Biochemist: How does a small helical protein grip a surface where acidic side chains crowd around hydrophobic ones? That is the problem this site poses, on a 3'-5' exonuclease domain-containing protein from Perkinsus.

The target is: MSTDTYVGDIHIVDGPDDLYEFCRNILFREPLGLDFEWNREFKGQNNPIALIQVATPTNGVLLFRCRPGEDLHPILRDALTCPNTVKVVCGFDSRDKKKLMESFGIEIPPRSLVDVSKEAQRQGMHKTGLKAICRDLQFNIFKPTYPNFHQWSGRLRKSQIRYAAADAWFPLLIAVEWGLIDIDESVQEQMLDLVDSYATV

The starting minibinder is: MLTPEDIERIRSIARRGAFRRGMSIREKNAIAKLRYAARAAAAGDADRSAELLSEFRRILRGSPNLDELVRKFPSLR

Structure prediction before any mutation:
Amino acid sequence: MSTDTYVGDIHIVDGPDDLYEFCRNILFREPLGLDFEWNREFKGQNNPIALIQVATPTNGVLLFRCRPGEDLHPILRDALTCPNTVKVVCGFDSRDKKKLMESFGIEIPPRSLVDVSKEAQRQGMHKTGLKAICRDLQFNIFKPTYPNFHQWSGRLRKSQIRYAAADAWFPLLIAVEWGLIDIDESVQEQMLDLVDSYATV
Amino acid sequence: MLTPEDIERIRSIARRGAFRRGMSIREKNAIAKLRYAARAAAAGDADRSAELLSEFRRILRGSPNLDELVRKFPSLR
């Protein structure tokens, strides 16, 4: 049995001043894949966003660490709220909107969102979650199941980093494969080369 | 018998037609399977390559886009 994952560059951005010029130089030049993580919730909990993953076609995936009481990285805030910067997601819903508003006081402009799960639904696909869409494209993506996997606010394990990056990367790749966003054919081929398969024993 | 190069050429022709004709997601996913079939063939996994080609044929059976491909590559039938 094999699994597929994102094997390109991953940049950890820790704080509102970290990698500032890198972020300024790249986050407005191309469409972005987007996902969010927060610590596992038990009855009555409402945990703030702890991680925002931003995938780019040509500049790797950025993982923005978000800590309680800390301002959102200003370049990321500007990119998320810019109506002309395309954000590709899979299954972005009212819970995600609420988490963004409560965590950072922001709303992603609806016209800037491309949701591959909603497009799959419109086309009549049977299952429209990220794993199912990826499987139909011959990618077998996998979520680790070890006990503390859903703790995003502390030290991140390599498997968490890899999984989180993939969760933003694959929606972006799917949108490119489906022609929902325009990108040079050569860049599309480069993106496909950043997926690698591993046999499991 | 299709080589990895043949499969990639078939994919290139099919993708050009797909973008001009407004293919469905199902058709686009079928064309994407050709890249994976070529990668499997290049890796020596003939069974996997044949499976993906069979899935491509099944999904696009009756598609106008396949007619041109079959004329150029009769083994796709």

Structural biologist: All structures and binding outcomes here are predictions from modelled complexes, not measurements. The binder's second helix supplies most contacts. Each round is compared with the template, the best design so far.

Biochemist: Is binding lower or higher after Ala32→Glu?

Structural biologist: Predicted to be far lower. Ala32, in helix 2, grazes the target's Leu137 and Glu177, and the variant finds no reliable pose. A carboxylate probably suits neither a hydrophobic neighbour nor an acidic one.

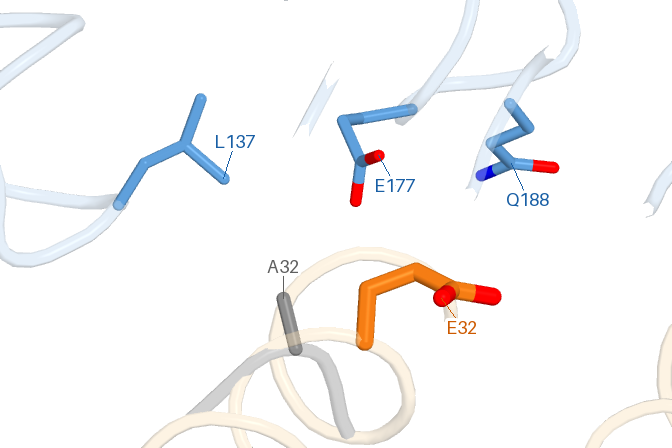
Ala32→Glu near target Leu137, Glu177 and Gln188, with the old side chain gray, the new orange and target residues blue. The close-ups each come from a single predicted structure, whose polar contacts are dashed; the description keeps to bonds found in a majority of the models.

Biochemist: Would you expect Arg39→Leu/Leu52→Gln to destabilise the complex?

Structural biologist: Yes, severely, with no dependable pose predicted. Leucine cannot reproduce Arg39's salt bridge from helix 2 to target Asp193, but Leu52, in helix 3, also rests against target Gln138, so either mutation could be responsible.

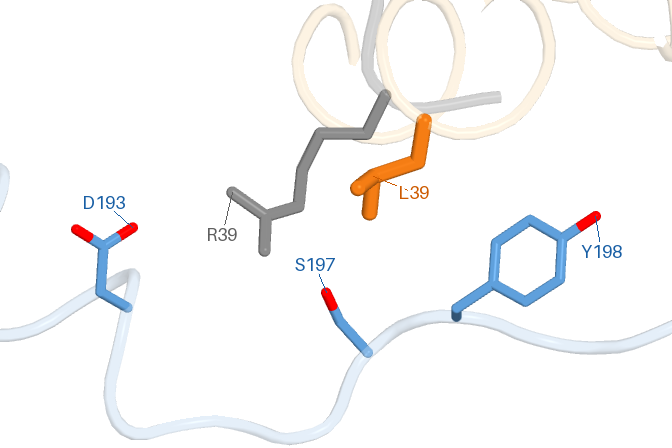
Arg39→Leu beside target Asp193, Ser197 and Tyr198.

Biochemist: How does Phe19→Arg/Ser24→Pro change binding?

Structural biologist: It boosts predicted binding greatly and becomes the template. Position 19, in helix 1, has no steady contact either way, and loop position 24 still just brushes target Gln123. The binder shifts, however: its Ile25 backbone hydrogen-bonds to Gln123 and its Arg35 pairs with target Glu177, while its Arg11 and Arg15 lose salt bridges to Glu189. Added positive charge or a stiffer loop might help.

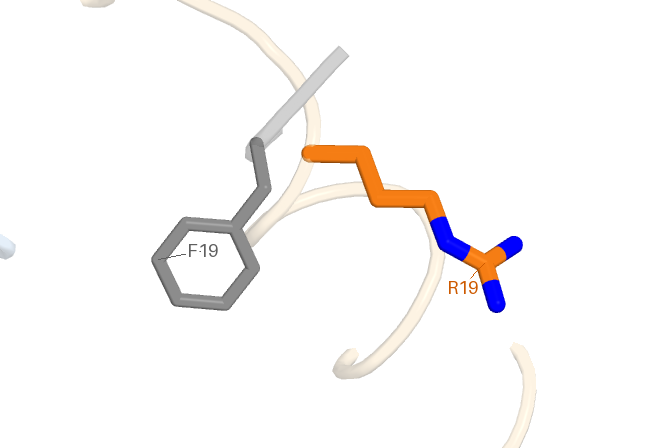
Phe19→Arg, with no target residue close enough to draw.

Biochemist: How does Lys28→Arg/Arg39→Asn bind compared with the template?

Structural biologist: Far more weakly in the model, and in a shifted pose. Arg28, in helix 2, still leans on target Trp178 but lacks lysine's hydrogen bond to its backbone. Arg39 bridges target Glu189 and Asp193 and touches Leu192, whereas short, neutral Asn39 only hydrogen-bonds to Glu189. Both losses may matter.

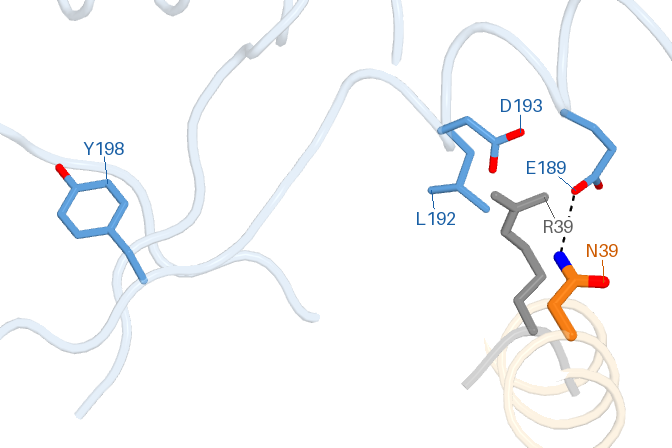
Arg39→Asn among target Glu189, Leu192, Asp193 and Tyr198.

Biochemist: What is the impact of Ile25→Ser/Glu55→Asn on the bound state?

Structural biologist: It is predicted to be strongly destabilised, with no settled pose. Ile25, in helix 2, nestles among target Glu119, Gln123, Met125 and Trp178, while Glu55, in helix 3, hardly reaches Gln138. Small, polar serine is the likelier culprit, though it is not isolated.

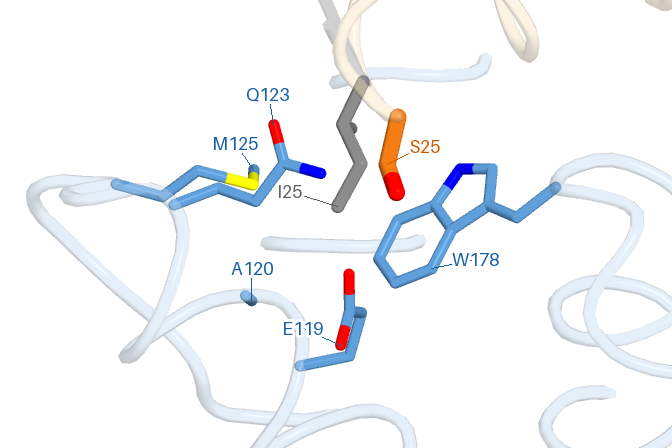
Ile25→Ser overlaid on the template's pose, near target Gln123, Met125 and Trp178.

Biochemist: Is Lys28→Tyr an upgrade or a downgrade?

Structural biologist: A large predicted downgrade, without a trustworthy pose. Tyrosine gives up the flexible, charged chain that hydrogen-bonds to the backbone of target Trp178, which this template may depend on.

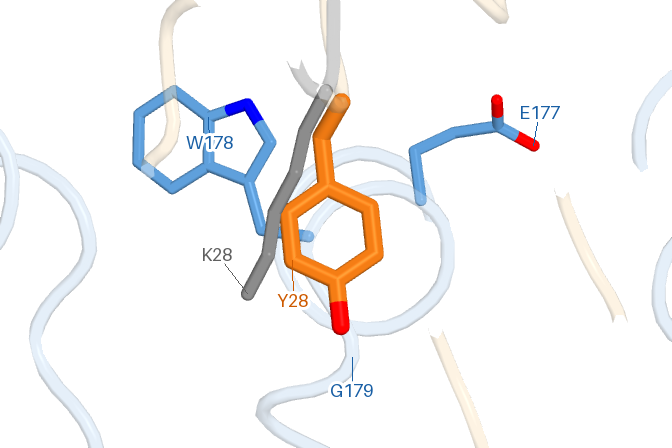
Lys28→Tyr beside target Glu177, Trp178 and Gly179.

Biochemist: Is binding lower or higher after Lys28→Met/Ala32→Lys?

Structural biologist: Much lower by prediction, and the placement is uncertain. Methionine cannot donate Lys28's hydrogen bond, and a long, charged residue at 32 may sit badly against target Leu137 despite nearby Glu177.

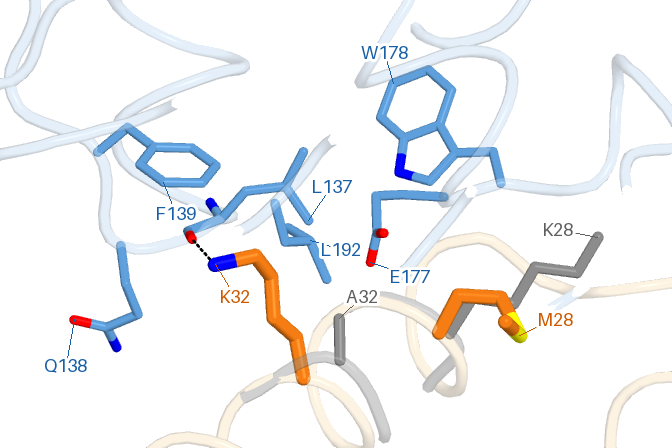
Lys28→Met/Ala32→Lys near target Leu137, Glu177 and Trp178.

Biochemist: Would you expect Ile25→Arg/Lys28→Val to destabilise the complex?

Structural biologist: Yes, heavily; no convincing complex is predicted. Arginine puts charge where Ile25 packs, and valine is short and nonpolar, so both residues' contacts with target Trp178 are probably disturbed.

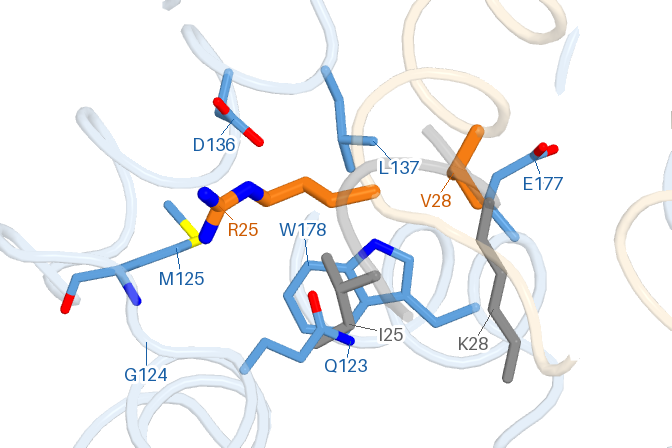
Ile25→Arg/Lys28→Val near target Gln123, Met125 and Trp178.

Biochemist: What does Arg39→Tyr/Leu52→Tyr do to binding?

Structural biologist: It sharply erodes computed binding. Tyr52 still contacts target Gln138, and Tyr39 touches Leu192 and hydrogen-bonds to Asp193. But Arg39's salt bridges go, as does the one from binder Arg35 to Glu189, suggesting that neutral contacts replace these charge pairs poorly.

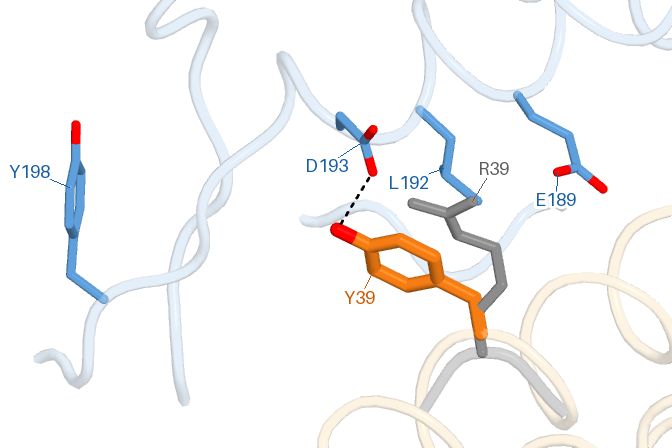
Arg39→Tyr among target Glu189, Leu192, Asp193 and Tyr198.

Biochemist: How does Glu51→Arg compare with the template?

Structural biologist: It is predicted to bind far more weakly, with no clear pose. Glu51, in helix 3, has no steady target contact, so the contacts don't explain this.

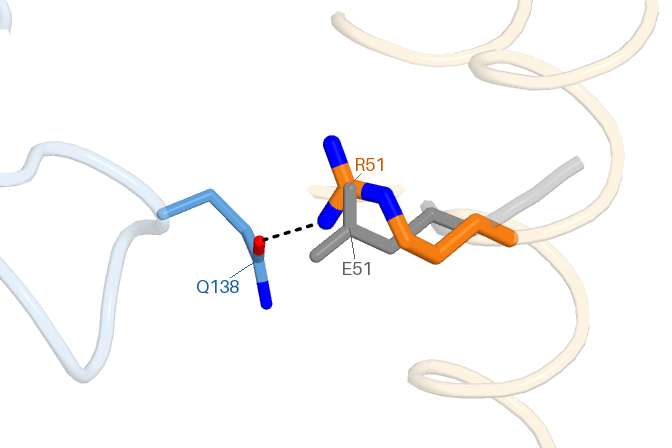
Glu51→Arg near target Gln138.

Biochemist: How does Ile25→Met/Glu51→Leu affect the bound state?

Structural biologist: The modelled complex is greatly destabilised and lacks a reliable pose. Flexible methionine may fit against target Met125 and Trp178 less well than branched isoleucine, but replacing Glu51 could be enough, given the previous round.

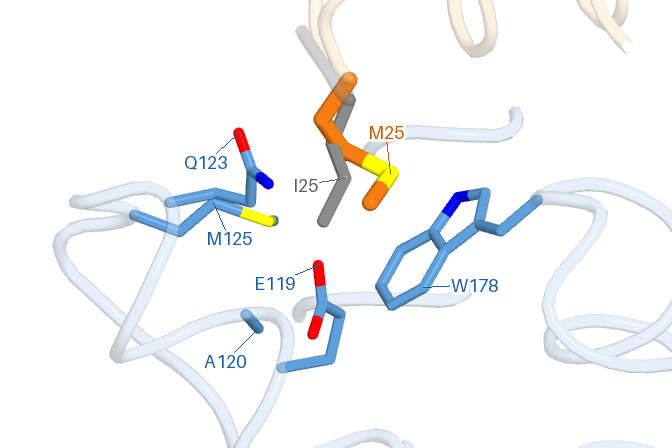
Ile25→Met among target Glu119, Gln123, Met125 and Trp178.

Biochemist: Is Pro24→Gln/Ala32→Leu an upgrade or a downgrade?

Structural biologist: A predicted downgrade. Gln24 skims target Gln123 as proline does, Leu32 packs against Leu137, Phe139, Glu177 and Leu192, and the binder's Arg11 and Arg15 regain their bridges to Glu189. Yet binder Ile25 loses its backbone hydrogen bond and its Met125 contact. Extra bulk or a looser loop may unseat that end of the helix.

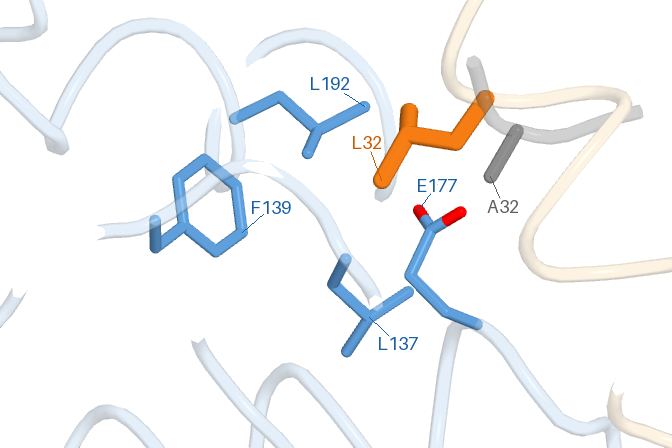
Ala32→Leu among target Leu137, Phe139, Glu177 and Leu192.

Biochemist: Is binding lower or higher after Ile25→Pro/Tyr36→Arg?

Structural biologist: Predicted to be far lower, with no firm pose. Proline removes Ile25's branched side chain and backbone NH. Tyr36, in helix 2, lies against target Leu137, Phe139, Leu192 and Tyr198 and hydrogen-bonds to Glu177, a largely hydrophobic setting that may not suit arginine.

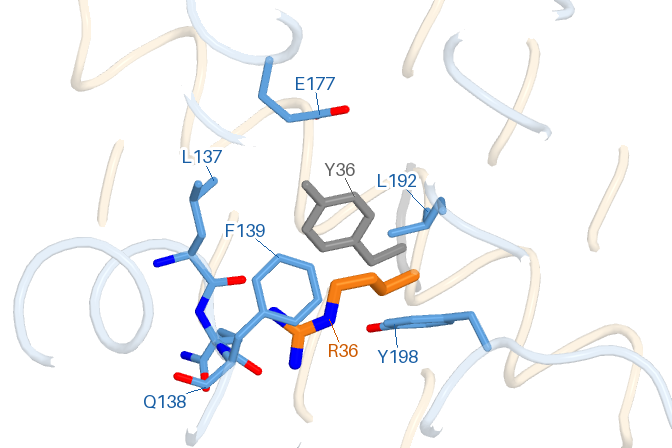
Ile25→Pro/Tyr36→Arg overlaid on the template's pose, showing position 36 near target Leu137, Phe139 and Leu192.

Biochemist: Would you expect Tyr36→Ala to destabilise the complex?

Structural biologist: No, it is predicted to stabilise it, and this becomes the template. Ala36 touches only target Gln138, but the binder moves, and its Arg19 now reaches Glu185 and the Ile183 backbone, although its Arg15 loses a bridge to Glu185. For all its contacts, the ring perhaps obstructs a better seating.

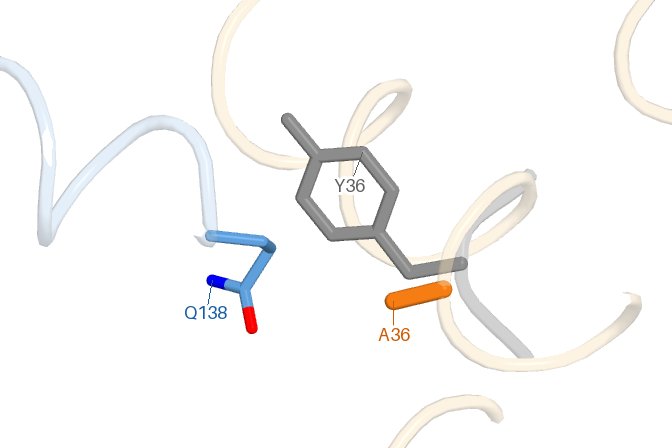
Tyr36→Ala near target Gln138, with the two binders superposed.

Biochemist: How does Ala18→Arg/Lys28→Tyr change binding?

Structural biologist: It boosts predicted binding and is carried forward. Ala18, in helix 1, has no steady contact, whereas Arg18 bridges target Glu177 and Glu189, hydrogen-bonds to the Gln188 backbone and lies against Leu192. Tyr28 packs against Trp178, as lysine does. Lysine's hydrogen bond is already absent in this template, which may be why tyrosine is now tolerated. Arg18 plausibly drives the gain, but is not isolated.

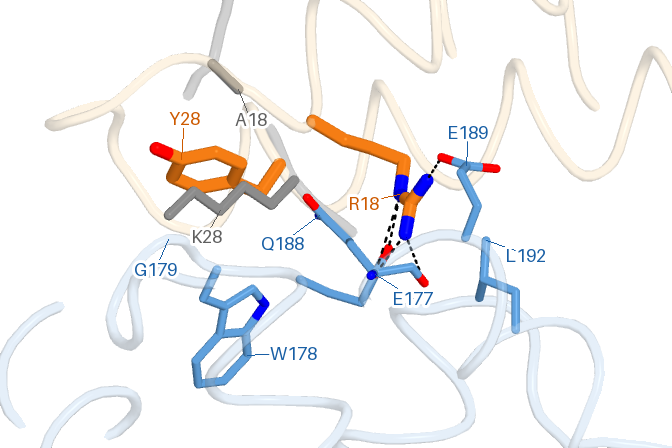
Ala18→Arg/Lys28→Tyr near target Glu177, Trp178 and Glu189, with the two binders superposed.

Biochemist: How does Ile31→Val/Arg39→Leu bind relative to the template?

Structural biologist: Far more weakly, the model predicts. Neither helix 2 position has a steady target contact before or after, yet the pose shifts and binder Arg18 loses both salt bridges. Altered internal packing or reduced positive charge might act indirectly.

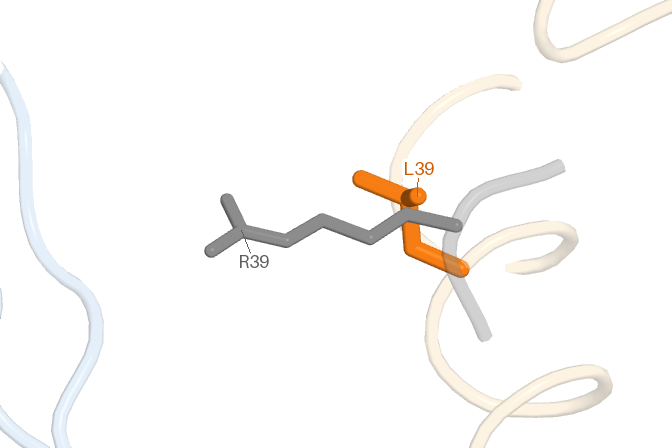
Arg39→Leu, with no target residue close enough to draw.

Biochemist: Which design is best overall?

Structural biologist: The one carrying Ala18→Arg/Phe19→Arg/Ser24→Pro/Lys28→Tyr/Tyr36→Ala, predicted to bind far better than the start, with a confidently modelled interface.

Its sequence is: MLTPEDIERIRSIARRGRRRRGMPIREYNAIAKLRAAARAAAAGDADRSAELLSEFRRILRGSPNLDELVRKFPSLR

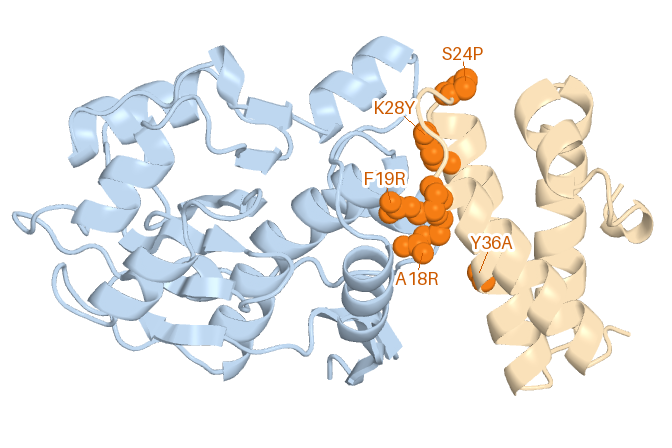
The final complex, with the target pale blue, the binder pale orange and side chains differing from the start as orange spheres.

Biochemist: What does this target want from a binder?

Structural biologist: The predictions favor arginines along its acidic face: binder Arg18 between Glu177 and Glu189, Arg19 by Glu185 and the Ile183 backbone, and Arg21 at Asp182. They favor branched, hydrophobic Ile25 against Met125 and Trp178, with binder Tyr28 and Asn29 also meeting that tryptophan. Small residues at 32 and 36 suit the Leu137–Gln138 stretch, alongside binder Arg35, which reaches Phe139 and Leu192.

They disfavor charge at 32 and replacing Glu51, and every variant lacking Ile25 or Arg39 fares much worse, though always with a second mutation. More contacts need not mean better predicted binding, and a substitution's value, as at 28, can depend on the rest of the binder.